Mutating an antibody against a molybdopterin synthase sulfur carrier subunit

The target is the molybdopterin synthase sulfur carrier subunit from Chloroflexota.

Target sequence: MTTVHVRLYAGLQDMIGARDIDMDLPAGATVARLREQLGQQYPVVQAFLPVLVCAVDEEYVPNEHVLREGDRVALIPPVSGGR

Starting antibody Fv, numbered sequentially along each chain: VH: EVQLVESGGGLIQPGGSLRLSCAASGLTFSRSHFSWVRQAPGKGLEWVSVILTDGSTNYADSVKGRFTISRDNSKNTLYLQMNSLRAEDTAVYYCAREPPPGISWGQGTLVTVSS VL: DIQMTQSPSSLSASVGDRVTITCQASQDGGAILNWYQQKPGKAPKLLIYDTDSLQTGVPSRFSGSGSGTDFTFTISSLQPEDIATYYCQQLNEYSRTFGQGTRLEIK

Folding the sequences together gives this model.
Amino acid sequence: MTTVHVRLYAGLQDMIGARDIDMDLPAGATVARLREQLGQQYPVVQAFLPVLVCAVDEEYVPNEHVLREGDRVALIPPVSGGR
Amino acid sequence: EVQLVESGGGLIQPGGSLRLSCAASGLTFSRSHFSWVRQAPGKGLEWVSVILTDGSTNYADSVKGRFTISRDNSKNTLYLQMNSLRAEDTAVYYCAREPPPGISWGQGTLVTVSS
Amino acid sequence: DIQMTQSPSSLSASVGDRVTITCQASQDGGAILNWYQQKPGKAPKLLIYDTDSLQTGVPSRFSGSGSGTDFTFTISSLQPEDIATYYCQQLNEYSRTFGQGTRLEIK
């Protein structure tokens, strides 16, 4: 298992009720897997999953990016007030 | 360890052109968004333009059609091509790197547009 | 574009005072809201990001709060080195909008 530290920006904070969450992922999991698991744990964000921007350690990363233990992951919605 | 260094500022007459550069180090250039932000003497900060990691761009209305932002990932360098310059374009021009919390700013380069 | 209205435009306070600066967005965009400090002749320095998160290395006397369209920046006990102009900034997908700035001086 790999634990990552997820920072939620803008409206995601309100939808999930937290600014920071820890997520446990299978070893070797990618950003794509993190998006999927986020939607399973927090169904309210499922509509945003395809459009979230992901940064790891202050760099934007693609869905294929492999996550490591202790990574600091930022999830940024594409438009503030956009629906 | 992120460093951003602007260059290319100077004195230019109205209607003229300048090209600004921003040399970046201590970062993964291709995985960063970059902005130009300007500040007229004695005035506040004004965003000018952004270029995203995928090369897409956007501009403030005040410069749209006159300024072009671009990037060269092989040289770790950001550019601002400024055409049809006006006196109101007189400012210190900063480059800035995103995302938060890793936002970094250069020290700025002065552009003076005056007859 | 979202307009940012910052208040006051200038402020004079004594060392040790609590200082409060406000910023109001023209619409609730759910955008990221940052606070910057700028000293004369220097680039802006990020103090607070995403409403209330303290940037690494920034003293704890600085704080931020707010939601929706109304945001507040606070210095709990003003120090002489806090003389600067302060800016809020809202980021959305396509643009970044700054408030007009608040010039802070010591009495």

All structures and effects described here come from computation, and none from experiment.

Light-chain G30L/D50E is predicted to impair binding to the target. The mutations enlarge a glycine in CDR-L1 and lengthen an acidic side chain in CDR-L2. Neither this mutant nor the starting antibody has a reliable pose, so contacts cannot explain the difference. The starting antibody remains the parent sequence, the best so far, on which each mutant is built.

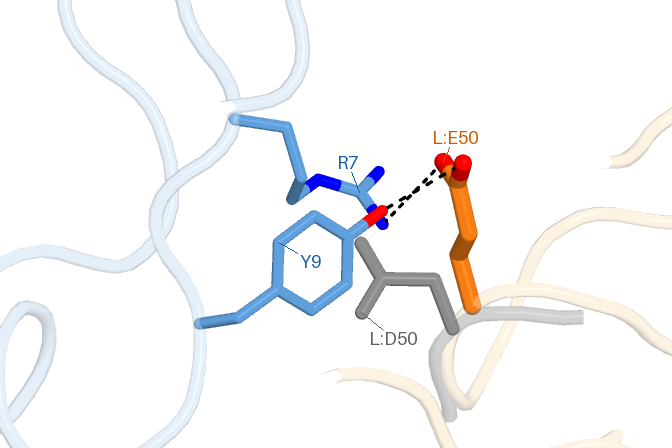
Light-chain D50E near target Arg7 and Tyr9, with the old binder laid onto the new pose, the old side chain in gray, the new one in orange and target residues in blue. Only one of the repeated predictions is pictured each time, with dashes for its possible hydrogen bonds; only those that persist from model to model count as bonds in the text.

Heavy-chain E98D with light-chain G30L weakens predicted affinity. Here the leucine accompanies a shortened acidic side chain in CDR-H3, and the pose is again uncertain. G30L is common to both mutants so far, but it is never tested alone and cannot be singled out.

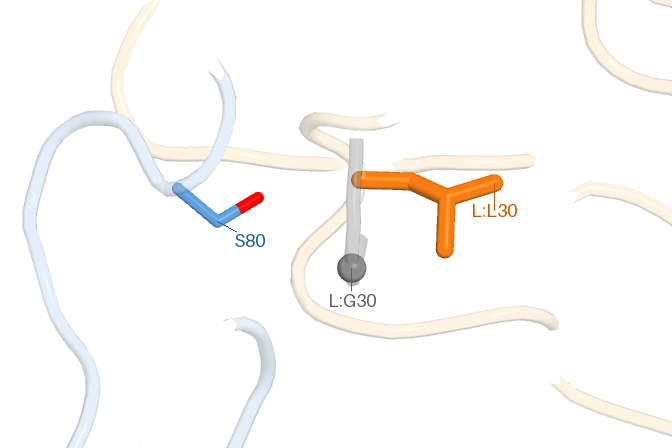
Light-chain G30L near target Ser80, with the old binder laid onto the new pose.

For light-chain G29I, we'd expect weaker binding than the parent's. A branched side chain might restrict CDR-L1 where glycine leaves it flexible, though without a dependable pose that is only a guess. The glycine stays.

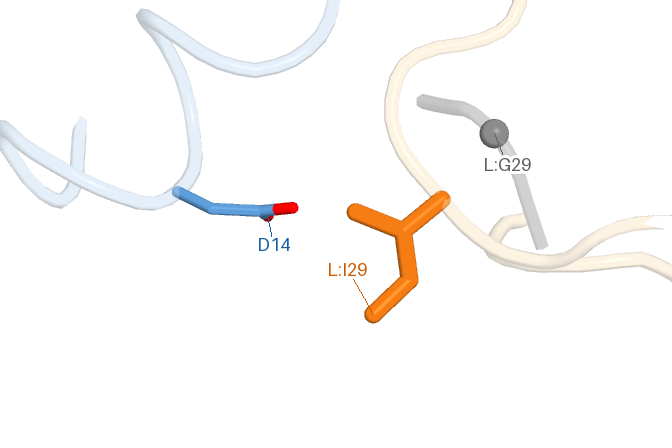
Light-chain G29I near target Asp14, with the old binder laid onto the new pose.

Heavy-chain H33W/P101D improves predicted binding, and a credible pose now emerges. Trp33 in CDR-H1 rests against target Val53 and Tyr60, a hydrophobic surface that should suit a broad indole ring. Asp101 in CDR-H3 looks less comfortable, lying near the like charge of target Glu58. Tryptophan is the more obvious explanation, but the mutations are not separated, and both enter the parent sequence.

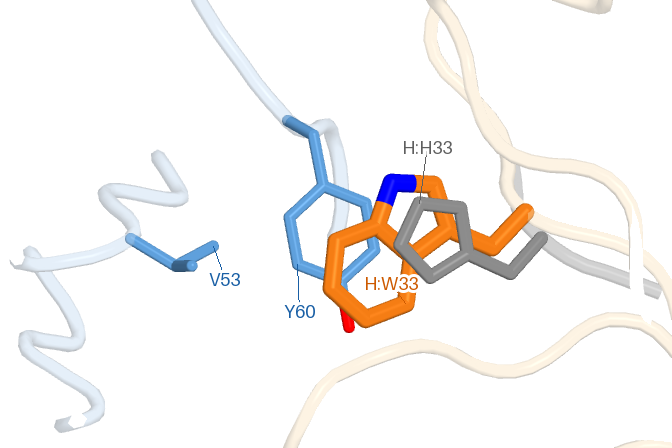
Heavy-chain H33W with target Val53 and Tyr60.

Heavy-chain T53N with light-chain G29V sharply weakens predicted affinity. In the parent, heavy-chain Thr53 in CDR-H2 only grazes target Tyr60, and light-chain Gly29 only grazes target Val79. The mutant no longer has a trustworthy pose. Such faint contacts hardly explain the drop, although this is another setback involving a branched residue at light-chain 29.

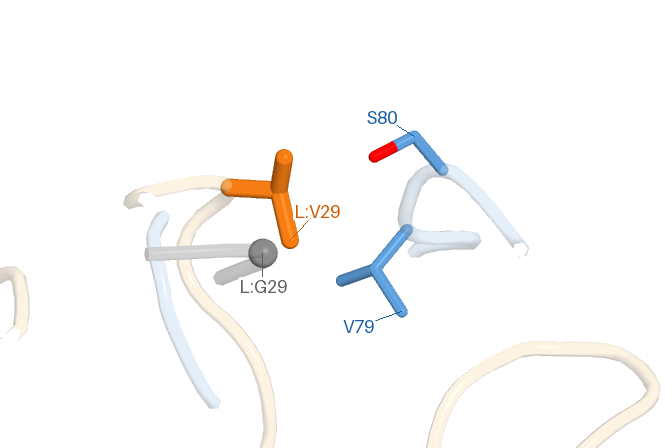
Light-chain G29V with target Val79 and Ser80.

With heavy-chain P99M and light-chain Y94G, we'd expect stronger binding than the parent's. In CDR-H3, Pro99 packs against target Glu58, whereas the longer, flexible methionine lies along Glu58, Glu59 and Tyr60. In CDR-L3, Tyr94 gives up its packing on target Gly82, and the glycine just brushes Arg83.

Nearby, heavy-chain Glu98 loses a backbone hydrogen bond to target Tyr60, and heavy-chain Pro100 loses touch with target Ala74. However, heavy-chain Asp101 is no longer close to target Glu58. Wider packing and less repulsion may outweigh the losses, and both mutations are carried forward.

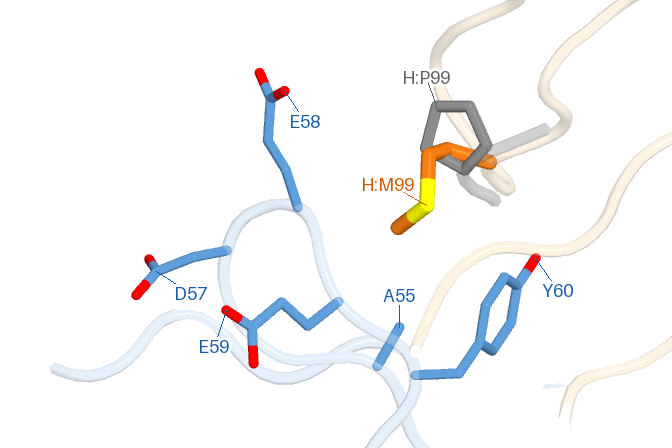
Heavy-chain P99M with target Ala55, Asp57, Glu58, Glu59 and Tyr60.

Heavy-chain P100Y is predicted to impair binding severely. Pro100 in CDR-H3 nestles among target Tyr9, Ala55, Tyr60 and Ile76. Tyrosine reaches target Ala74 but loses Tyr60. Heavy-chain Asp101 is again near target Glu58, and light-chain Ser53 loses a hydrogen bond to target Arg19. This patch probably suits proline's compact, rigid ring better than a large aromatic, so proline stays.

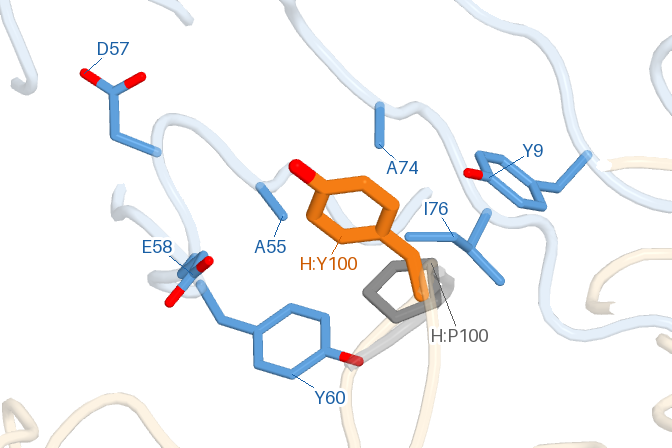
Heavy-chain P100Y with target Tyr9, Ala55, Asp57, Glu58, Tyr60, Ala74 and Ile76.

Light-chain S95T leaves predicted affinity essentially as is. Ser95 in CDR-L3 makes only glancing contact with target Gly81, and threonine makes no consistent contact. The extra methyl group seems to have little to work with, and the parent keeps serine.

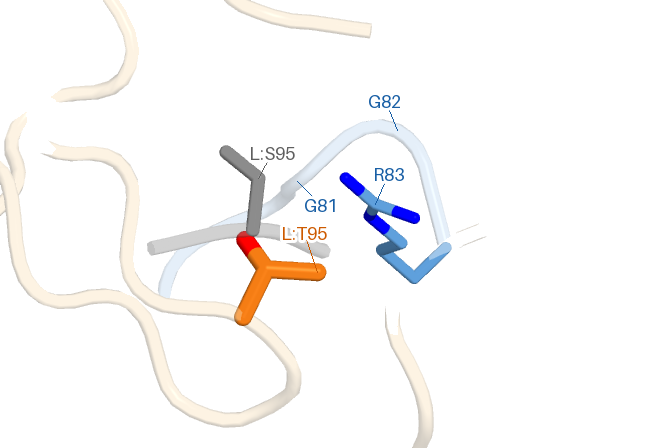
Light-chain S95T with target Gly81, Gly82 and Arg83.

For heavy-chain G102T with light-chain G30K, we'd expect binding to beat the parent's. Heavy-chain Gly102 has no lasting target contact, and threonine only skims target Glu58. Light-chain Gly30 lightly touches target Ala10, Gly11 and Val79, and lysine keeps just the first two. These contacts don't account for the gain. Replacing glycines might steady the loops, and both mutations join the parent sequence.

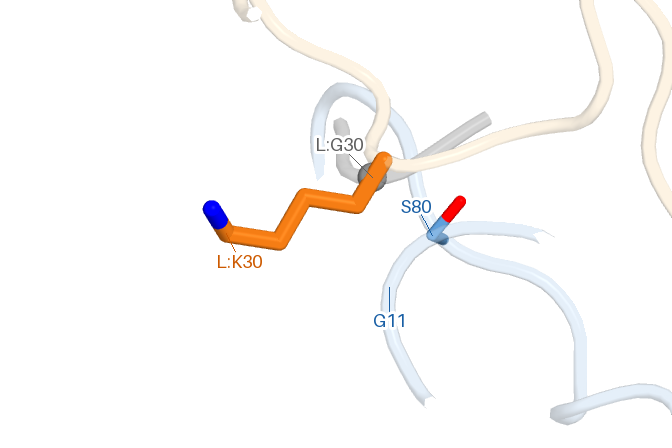
Light-chain G30K with target Gly11 and Ser80.

Heavy-chain T102N with light-chain D50R impairs predicted binding. Asparagine skims target Glu58 just as threonine does, so the visible change is in CDR-L2. There, Asp50 forms a salt bridge with target Arg7, packs on Tyr9, and hydrogen bonds to Gln13 and the Ala10 backbone. Arginine instead packs on target Arg7 and Tyr9, bonds to the Leu8 and Arg19 backbones, and pairs with Asp20, but it brings positive charge close to Arg19.

Heavy-chain Asp101 picks up a salt bridge to target Arg7, while light-chain Tyr49 and Ser53 lose their holds on target Tyr9 and Arg7, respectively. An acid probably fits better between the target's arginines, though T102N may contribute. Neither mutation is kept.

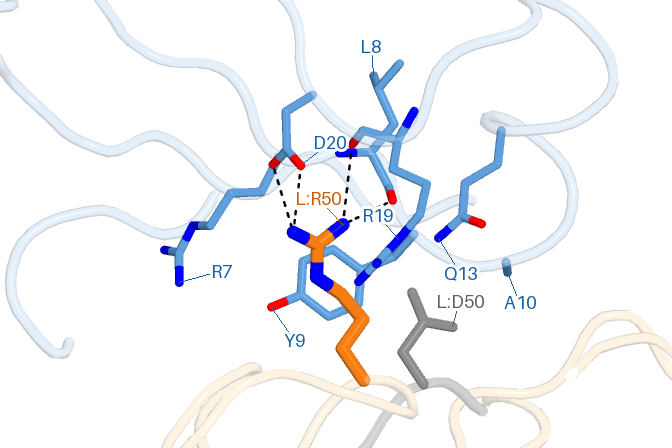
Light-chain D50R with target Arg7, Leu8, Tyr9, Ala10, Gln13, Arg19 and Asp20.

Light-chain S53P improves predicted affinity. Ser53 in CDR-L2 hydrogen bonds to target Arg7, whereas proline packs against Arg19. Light-chain Tyr49 takes over the hydrogen bond to Arg7, and light-chain Asp50 gives up its links to target Arg7 and Gln13. Farther away, heavy-chain Arg97 gains a hydrogen bond to the target's Glu58 backbone, and heavy-chain Pro100 regains target Ala74. Proline may stiffen the loop in a shape that seats both chains better. It becomes part of the parent sequence.

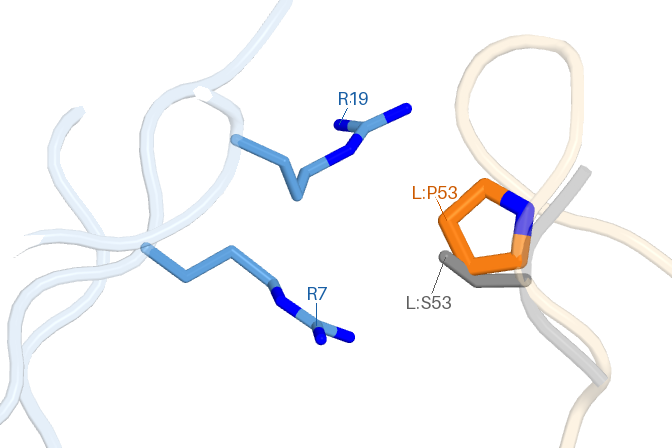
Light-chain S53P with target Arg7 and Arg19.

For heavy-chain L52F/D101F, we'd expect much weaker binding than the parent's. Leu52 in CDR-H2 packs on target Ser80, while phenylalanine shifts to Gly81 and Gly82. Asp101 scarcely meets target Tyr9, while its replacement packs on Arg7, Arg72, Val73 and Ala74.

Other contacts appear too, including a salt bridge from light-chain Lys30 to target Asp14. But light-chain Tyr49 loses target Arg7 and Tyr9, and light-chain Asp50 loses the target's Ala10 backbone. The added bulk seems to buy new contacts at the expense of the light chain's grip, and the mutant is set aside.

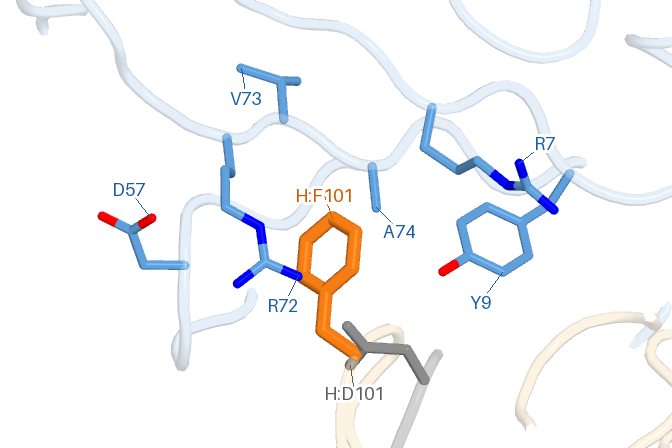
Heavy-chain D101F with target Arg7, Tyr9, Asp57, Arg72, Val73 and Ala74.

Heavy-chain L52A/P100V is predicted to impair binding greatly. Alanine fails to hold target Ser80 as leucine does. Valine keeps target Tyr9 and Ile76 and makes a backbone hydrogen bond to Tyr60, but it lacks proline's packing on Ala55, Tyr60 and Ala74. Heavy-chain Trp33 also loses target Val53, and heavy-chain Arg97 loses its bond to the target's Glu58 backbone. Thinner packing at several sites is a likely cause, and the parent stands.

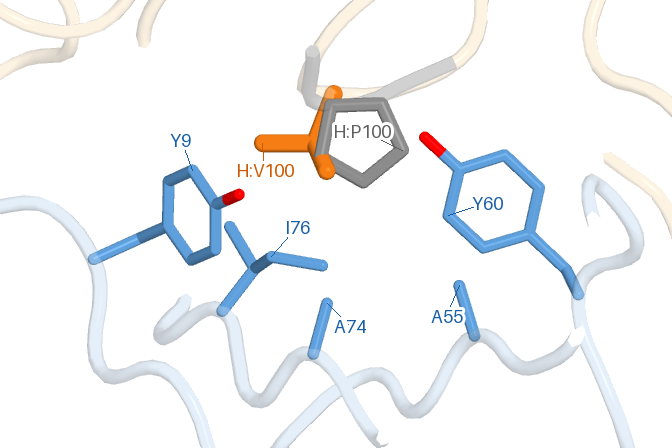
Heavy-chain P100V with target Tyr9, Ala55, Tyr60, Ala74 and Ile76.

Heavy-chain E98V with light-chain I32L leaves predicted affinity about where it is. Heavy-chain 98 has only marginal contact with target Tyr60 either way. In CDR-L1, leucine preserves isoleucine's packing on target Tyr9 and adds Ala10. Heavy-chain Arg97 loses its bond to the target's Glu58 backbone, and heavy-chain Pro100 loses target Ala74. These changes may be minor or may cancel, and neither mutation is adopted.

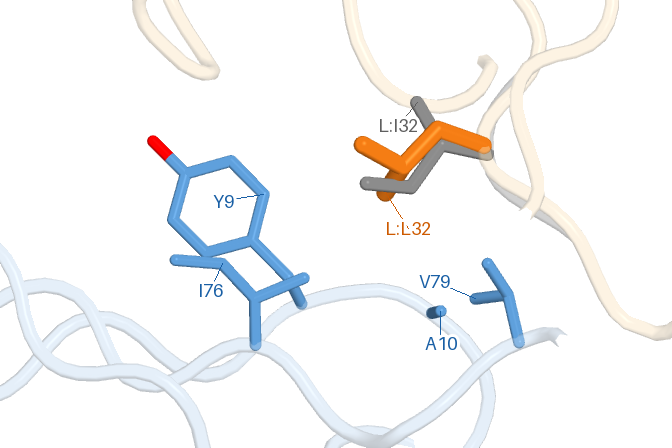
Light-chain I32L with target Tyr9, Ala10, Ile76 and Val79.

With heavy-chain L52G and light-chain P53S, we'd expect binding to fall below the parent's. Glycine drops leucine's contact with target Ser80. The restored serine hydrogen bonds to target Arg7 and Arg19, and light-chain Asp50 recovers Arg7 and Gln13. Yet the contacts that arrived with proline, made by light-chain Tyr49 and heavy-chain Arg97 and Pro100, disappear. This fits the earlier benefit of proline, although losing leucine may add to the cost. The parent keeps both residues.

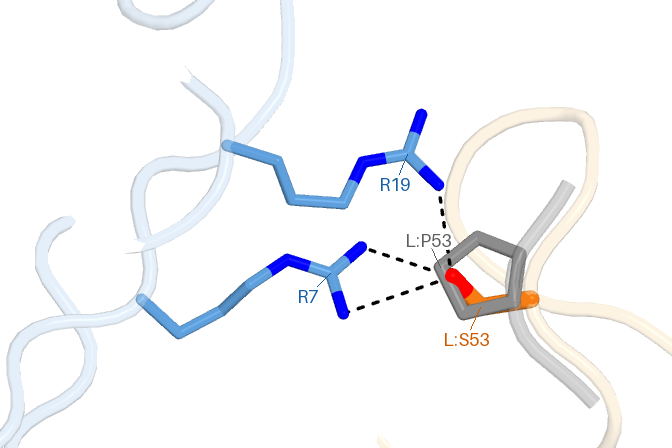
Light-chain P53S with target Arg7 and Arg19.

Light-chain G94L doesn't appreciably move predicted binding. In the current parent, Gly94 makes a backbone-to-backbone hydrogen bond with target Ser80, whereas leucine has no persistent target contact. That bond appears dispensable, but leucine offers no advantage, so glycine stays.

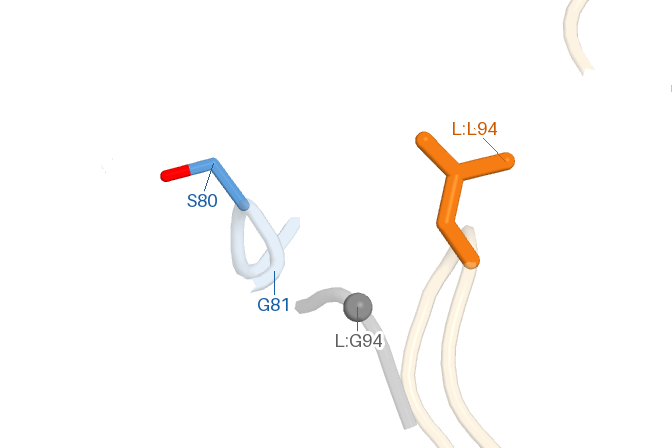
Light-chain G94L with target Ser80 and Gly81.

Heavy-chain P100V on its own weakens predicted affinity. As before, valine keeps target Tyr9 and Ile76 and gains a backbone hydrogen bond to Tyr60, while giving up packing on Ala55, Tyr60 and Ala74. Heavy-chain Arg97 again loses the target's Glu58 backbone. The new bond apparently cannot replace proline's fit, and valine is not kept. The drop is smaller than with L52A/P100V, which suggests that heavy-chain Leu52 contributes too.

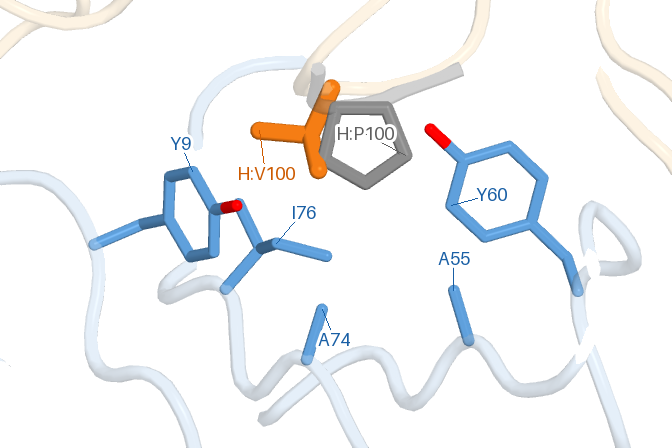
Heavy-chain P100V with target Tyr9, Ala55, Tyr60, Ala74 and Ile76.

For light-chain R96Q, we'd expect binding on par with the parent's. Arg96 in CDR-L3 only brushes target Val79, and glutamine only brushes Ser80. Light-chain Asn92 gains a backbone hydrogen bond with target Ser80, while heavy-chain Arg97 loses its bond to the target's Glu58 backbone. The positive charge at light-chain 96 seems to matter little, and the parent is unchanged.

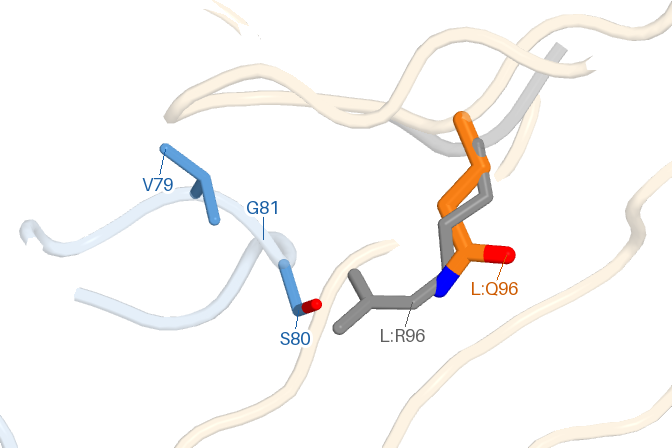
Light-chain R96Q with target Val79, Ser80 and Gly81.

The best design overall carries heavy-chain H33W/P99M/P101D/G102T and light-chain G30K/S53P/Y94G. It has a confidently modelled interface and is predicted to bind far better than the starting antibody.

Final sequence: VH: EVQLVESGGGLIQPGGSLRLSCAASGLTFSRSWFSWVRQAPGKGLEWVSVILTDGSTNYADSVKGRFTISRDNSKNTLYLQMNSLRAEDTAVYYCAREMPDTISWGQGTLVTVSS VL: DIQMTQSPSSLSASVGDRVTITCQASQDGKAILNWYQQKPGKAPKLLIYDTDPLQTGVPSRFSGSGSGTDFTFTISSLQPEDIATYYCQQLNEGSRTFGQGTRLEIK

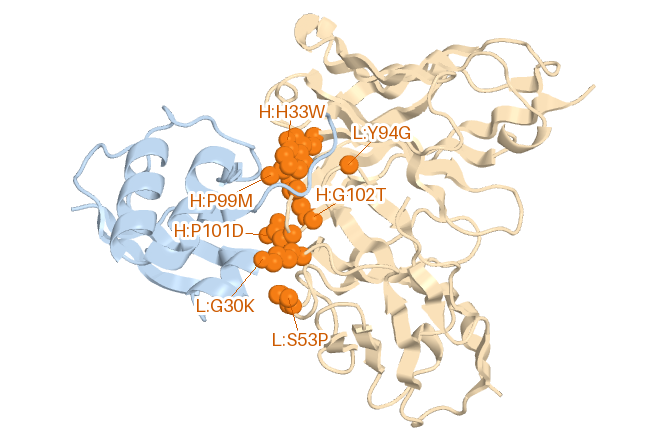
The final complex, with the target in pale blue, the binder in pale orange and side chains that differ from the start as orange spheres.

The predictions favor close hydrophobic packing on the target's strands and neighboring Tyr60. That means a compact proline at heavy-chain 100 against target Tyr9, Ala55, Tyr60, Ala74 and Ile76, a broad aromatic like heavy-chain Trp33 over target Val53 and Tyr60, and a flexible chain like heavy-chain Met99 along target Glu58 to Tyr60. An aliphatic residue at light-chain 32 helps cover target Tyr9.

Around that core, the models favor complementary charge. Heavy-chain Arg97 and Arg31 pair with target Glu58 and Glu59, respectively, and heavy-chain Thr28 hydrogen bonds to Glu59. Light-chain Asp50 and Asp52 pair with target Arg19, with light-chain Pro53 packed against it and the framework's Tyr49 holding target Arg7 and Tyr9. Near the target's tail, leucine is preferred at heavy-chain 52 against target Ser80, while light-chain 94 to 96 tolerate the individual swaps tried.

The predictions argue against tyrosine or valine at heavy-chain 100 and branched residues at light-chain 29. Less firmly, since these mutations come in pairs, they discourage positive charge at light-chain 50, shrinking heavy-chain Leu52, and aromatic bulk at heavy-chain 52 and 101 that loosens the light chain's hold on target Arg7, Tyr9 and Ala10.